Substitutions in a minibinder against a bacterial DUF6017 domain-containing protein

The surface covered by the binder on this bacterial DUF6017 domain-containing protein was a largely helical face, rich in tyrosines and polar side chains and bordered by strands and loops. The binder, a 69-residue minibinder, lay across it mainly through its first two helices. All structures and binding outcomes came from computation rather than measurement.

Target sequence: MDATDAYREIIKENISYDVLRQRCDPERLDEIMGIMLDTVCSRKKEIRIAGEDMPAEAVKSRLLKLDDSHIEYVLECLDKNTTDVRNIRSYILTALYQAPTTISSYYSALVNHDMYGSGPPGR

Starting binder sequence: MSLFEKMLEELLELIKSKSPKKKELIIEIYNDFFQFMAEVDGEDPISDEEKQKRFDKVLEKIRKKLKKS

The predicted pose of the binder on its target:
């Protein structure tokens, strides 16, 4: 098993790919998988994110920590917005890289909703 | 800290301060940010000053959306 095959299996397990494939657009899911795999298998010392060269190990580490919730969140972002095909790789990679940071505000909004189980503002 | 990280912190602070109630609005705001970042990646290198100038315009757009919510 070469390194690419090993990373593919790791990513599939981390994001529960087989489960996601049953309930998400498989073409978009496979596009995300391809971008993740290309990135974590990159031999470059730096990977460009948002016009900046980031240490490759930091980017790879972040992508390898993503789970099914992060992927569903990114898929929802894509579904809610149309992107230029020429920029789709950069969009997806940026969304994936930022998912651990941005998803917490997303779930915090769910918990802090007004009357459907949220606590009072300003606790 | 990188300019990209500073921009994200600024955005997250704005979201936290406005406490938007609808997750669809939060997704829309993140999509504006992700689109901005993808556009910067797809162009010839631009200065940090130009990146910040463009980001400030994106932030103003986002602030208007947050006021309407």

Each mutant was built on the parent sequence, the best design so far, and its substitutions were carried forward only if predicted binding improved.

The first mutant combined E5P, K23R and F34V. Binder E5 had grazed target M54, K23 had rested on target L110, and F34 had sat against target Y91, A95, Q98 and T102. This variant was predicted to lose affinity, and could not be placed reliably on the target. Losing the ring or putting proline in helix 1 may have been responsible.

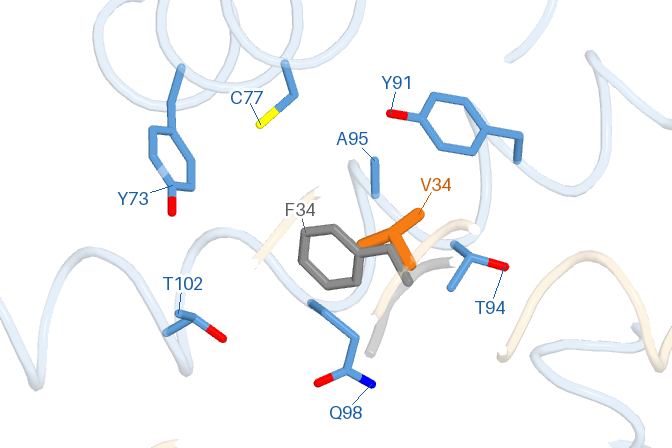
F34V is shown near target Y91, A95, Q98 and T102, with the old side chain gray, the new one orange and target residues blue. Only one of the repeated predictions is pictured each time, with dashes for its possible hydrogen bonds; the text counts only contacts that most of the models share.

E5D shortened the helix 1 glutamate that grazed target M54. In the prediction, this substitution matched the parent sequence. The aspartate made no lasting contact, suggesting that the original touch contributed little.

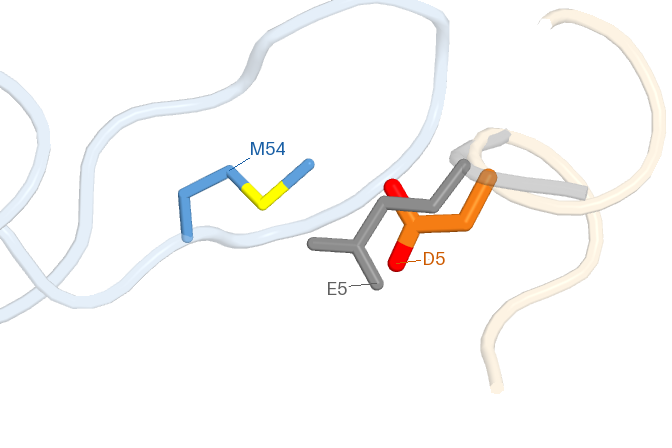
E5D is shown beside target M54.

A38S added a hydroxyl to a helix 2 residue lying against target S90 and Y91. Carrying it, the binder formed a modelled interaction as strong as the parent's. Serine kept both contacts, probably because it was small enough to fit.

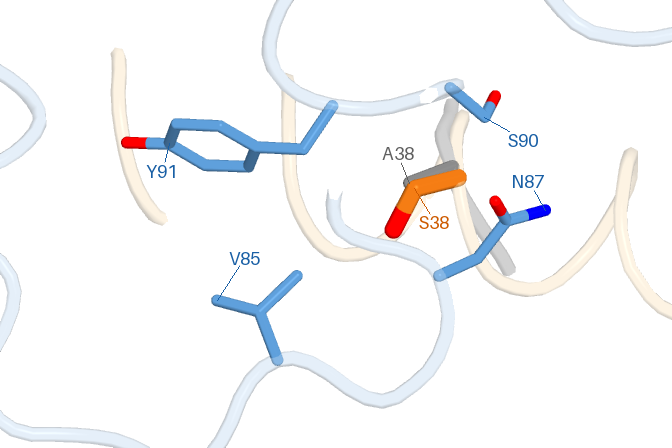
A38S is shown with target S90 and Y91.

K23P replaced the lysine that met target L110 near the start of helix 2. The variant gained predicted affinity and became the parent sequence. Proline nestled against target Y106, A109, L110 and H113. Its compact ring probably suited this largely nonpolar patch, and a helix tolerates proline best in its first turn.

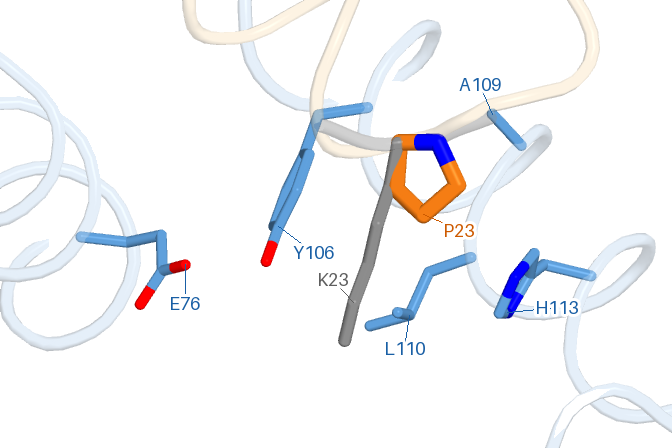
K23P is shown with target Y106, A109, L110 and H113.

L8S removed a helix 1 leucine resting on target Q98. The substitution was computed to underperform the parent sequence. Serine hydrogen-bonded to Q98, but this apparently did not repay the lost nonpolar packing.

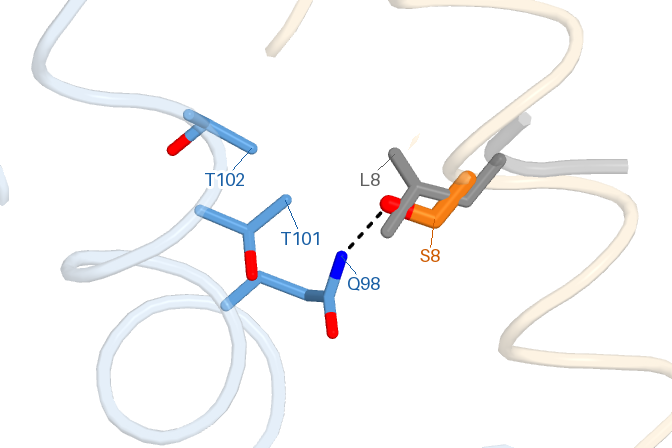
L8S is shown with target Q98, T101 and T102.

P23D, Y30T and A38N came together. Binder P23 had occupied the patch around target L110, Y30 had hydrogen-bonded to target T102 and S105, and A38 had touched target S90 and Y91. Carrying all three, the binder formed a far weaker predicted interaction than its parent. No dependable bound arrangement emerged, so contacts could not apportion the loss.

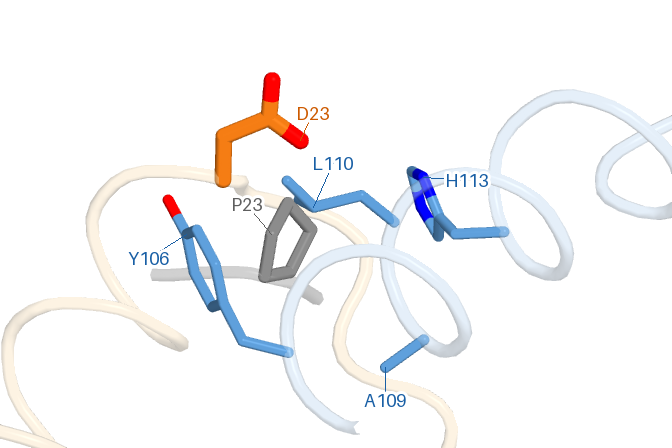
P23D is shown with target Y106, A109, L110 and H113.

F34W enlarged the helix 2 ring facing target Y91, A95 and Q98. The variant kept its predicted affinity. Tryptophan also reached target Y73, C77, T94 and T102 and hydrogen-bonded to Q98; why this brought no gain was unclear.

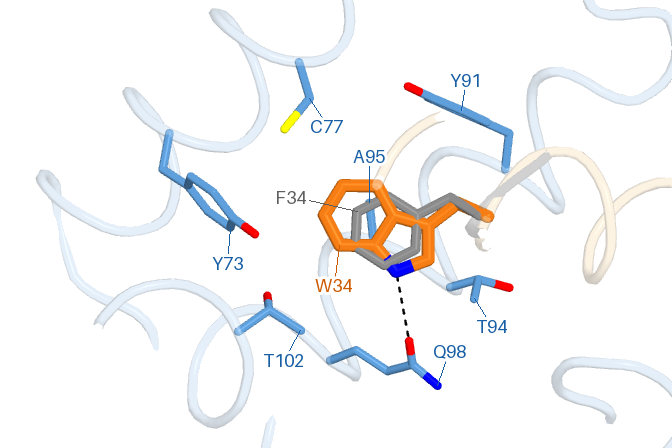
F34W is shown with target Y73, Y91, A95 and Q98.

L12M altered a helix 1 residue that only brushed target T101. Its computed standing matched that of the parent sequence. Methionine settled against T101, but two hydrogen bonds disappeared elsewhere, perhaps cancelling any benefit.

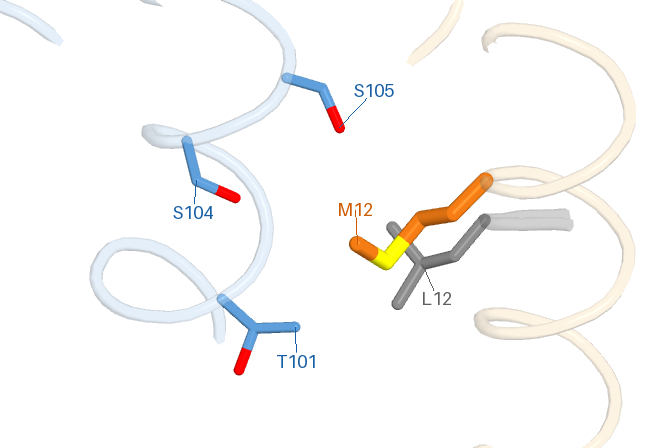
L12M is shown with target T101, S104 and S105.

Q35N shortened a helix 2 amide that hydrogen-bonded to target N81, T83 and the D84 backbone. With it, the modelled interaction was stronger than the parent's, and the substitution was retained. Asparagine kept the bonds to N81 and T83 and lay against target T83 and Y91, suggesting a closer fit to this loop.

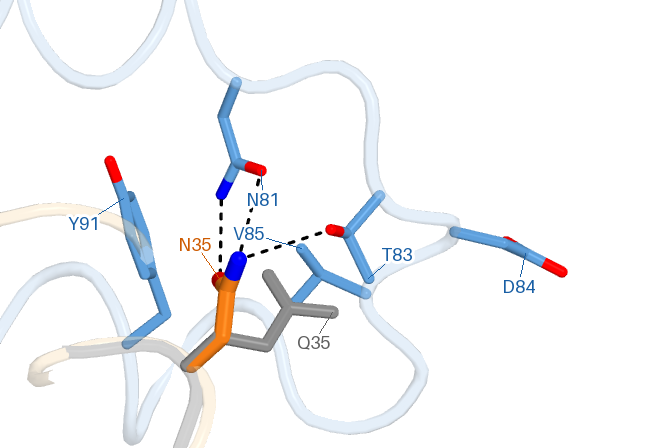
Q35N is shown with target N81, T83, D84 and Y91.

The next mutant joined L8Y, M37V and A38N. Binder L8 had contacted target Q98, M37 target A50 and T94, and A38 target S90 and Y91. The variant lost a great deal of predicted affinity. Tyrosine added hydrogen bonds to target T101 and T102, but valine no longer reached T94, and asparagine traded its packing for a bond to the target N87 backbone. Poorer seating of helix 2 was a plausible cause, although no substitution was isolated.

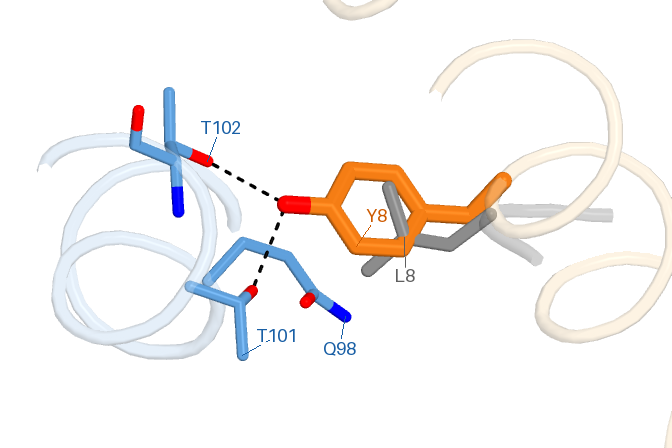
L8Y is shown with target Q98, T101 and T102.

L3I changed a helix 1 residue whose backbone hydrogen-bonded to target E52. It was predicted to perform on a par with the parent sequence. Isoleucine scarcely met E52, but binder K51 gained a salt bridge to that residue, possibly compensating.

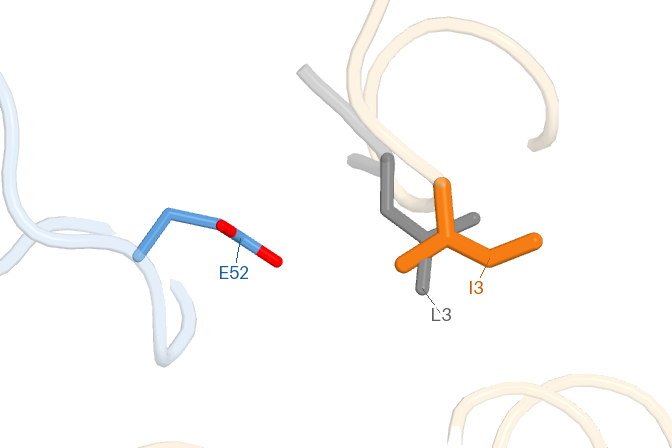
L3I is shown beside target E52.

F34W recurred, now alongside binder N35, again replacing the ring against target Y91, A95 and Q98. Carrying it, the binder formed a computed interaction matching the parent's. Tryptophan once more spread further and bonded to Q98, so phenylalanine appeared sufficient.

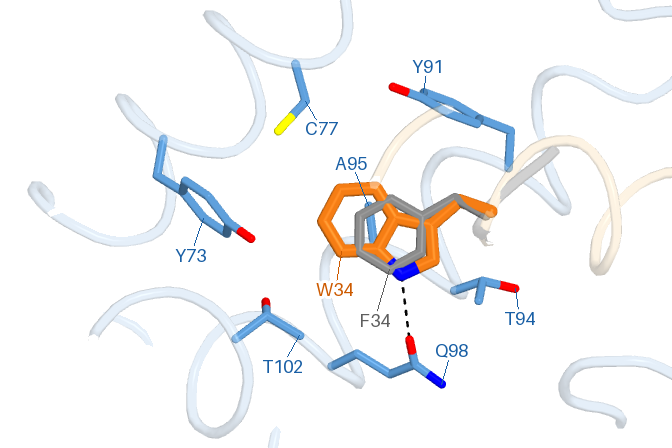
F34W is shown with target C77, Y91, Q98 and T102.

F33Y added a hydroxyl to a helix 2 ring that had no persistent target contact. The variant gained predicted affinity and became the parent sequence. Tyrosine leaned on target Q98 and hydrogen-bonded to it, while binder E5 gained a bond to target Y97. The hydroxyl probably recruited an idle position into the interface.

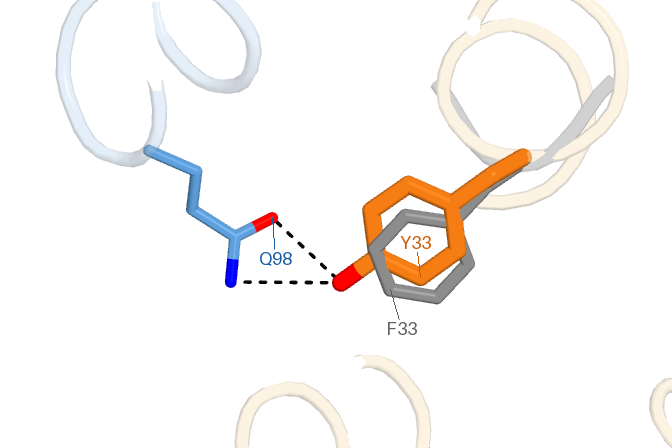
F33Y is shown beside target Q98.

E5I, A38Q and G42E followed as a set. Binder E5 by then formed a salt bridge with target R62 as well as its Y97 bond, A38 touched target S90 and Y91, and G42 skimmed target N87. The set was computed to underperform the parent sequence by a wide margin. Glutamine and glutamate both engaged N87, whereas isoleucine held no steady contact. Either the lost polar pairings or added bulk on helix 2 could have been the cause.

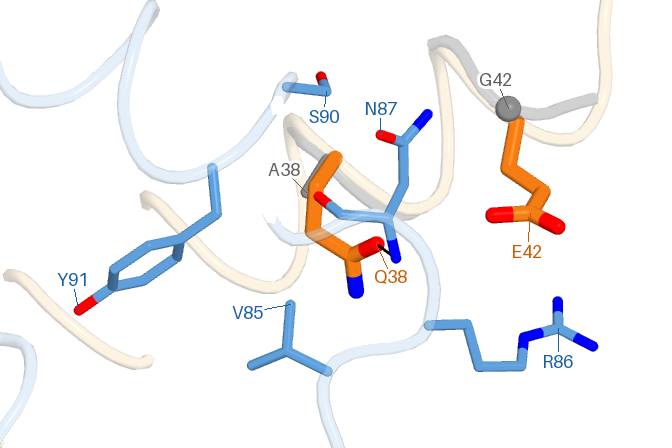
A38Q and G42E are shown with target V85, N87, S90 and Y91.

Another mutant combined I15L, I27L and Y30F. Binder I15 had grazed target S105, and I27 had lain among target Y73, E76, C77, K80 and Y106. Binder Y30 had touched target Y73 and T102, bonding to the T102 backbone and S105. Carrying these, the binder formed a stronger predicted interaction than its parent, and all three were retained. L15 made no steady contact, L27 kept every partner but C77, and F30 rested on T102 and S105 without hydrogen bonds. Those bonds thus seemed dispensable, but the contacts did not identify the source of the gain.

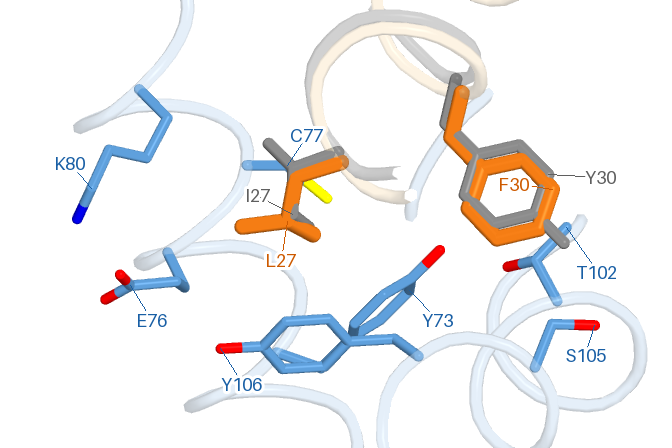
I27L and Y30F are shown with target Y73, K80, T102, S105 and Y106.

Y33S replaced the tyrosine bonded to target Q98. The variant suffered a large loss of predicted affinity. Serine made no lasting contact, and binder E5 let go of target Y97. The hydroxyl apparently needed the ring to carry it as far as Q98.

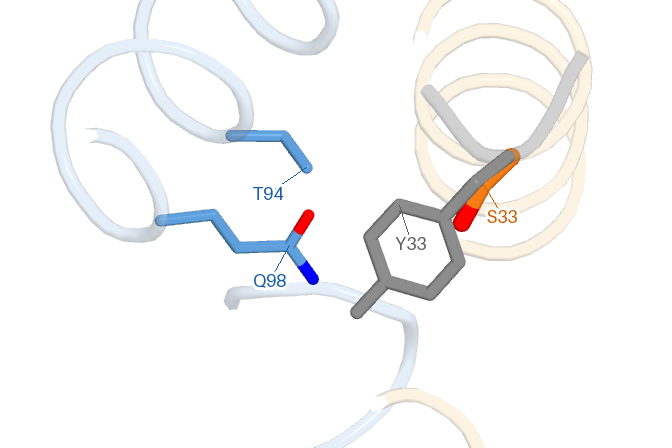
Y33S is shown with target T94 and Q98.

D41N neutralized a helix 2 aspartate that formed a salt bridge with target R48 and contacted target A50, G51 and S90. In the model, it underperformed the parent sequence. Asparagine hydrogen-bonded to all four residues, which pointed to the missing charge as the likely cause.

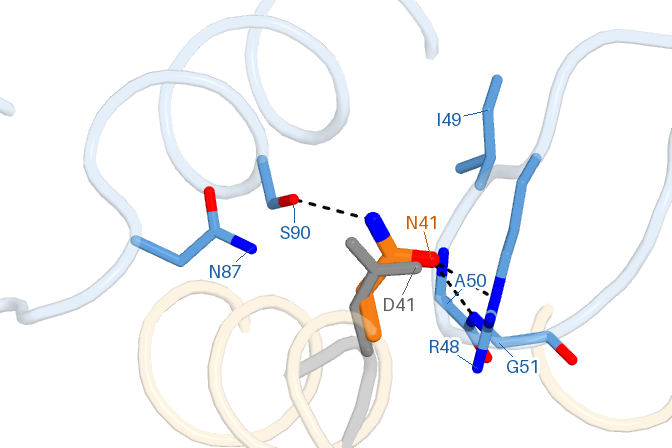
D41N is shown with target R48, A50, G51 and S90.

N31V replaced a helix 2 asparagine that touched target N81 and hydrogen-bonded to target Y91 and the C77 backbone. Carrying it, the binder formed a far weaker modelled interaction than its parent. Valine touched target C77, K80 and N81 but could make neither bond, probably leaving polar groups unsatisfied.

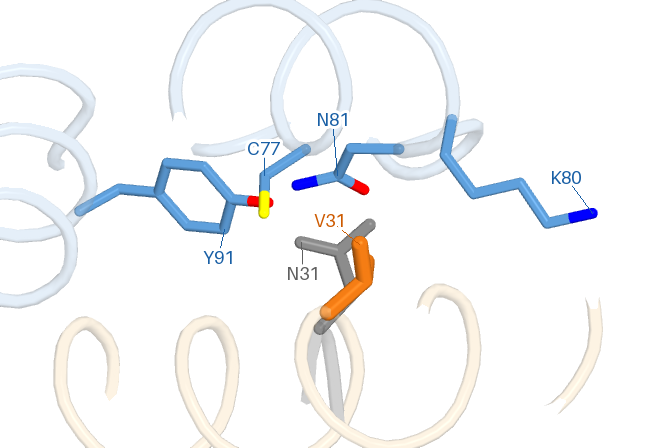
N31V is shown with target C77, K80, N81 and Y91.

The best design overall carried I15L, K23P, I27L, Y30F, F33Y and Q35N. Its interface was modelled with confidence, and its predicted binding was far better than that of the starting design.

Final binder sequence: MSLFEKMLEELLELLKSKSPKKPELILEIFNDYFNFMAEVDGEDPISDEEKQKRFDKVLEKIRKKLKKS

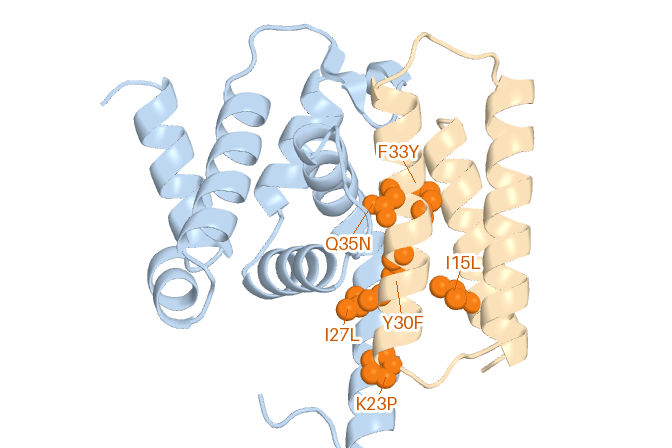
The final complex is shown with the target pale blue, the binder pale orange and side chains that differ from the start as orange spheres.

The predictions favored an interface carried chiefly by binder helix 2. Its nonpolar contacts came from proline at 23 against target Y106 and L110, a large aromatic at 34 over target Y91 and A95, and methionine at 37 reaching target T94. Leucine at 27 and phenylalanine at 30 were favored only as part of a set. Its polar positions called for asparagine at 31 for target C77 and Y91, tyrosine at 33 for target Q98, asparagine at 35 for target N81 and T83, and aspartate at 41 for target R48. On helix 1, the unvaried F4 covered target I49, M54 and Y97, and leucine at 8 suited target Q98.

The predictions disfavored serine at binder positions 8 and 33, valine at 31 and loss of charge at 41. A small residue at 38 appeared safest, although larger ones were tested only with other substitutions. Extra contacts alone, as with tryptophan at 34, did not ensure stronger predicted binding.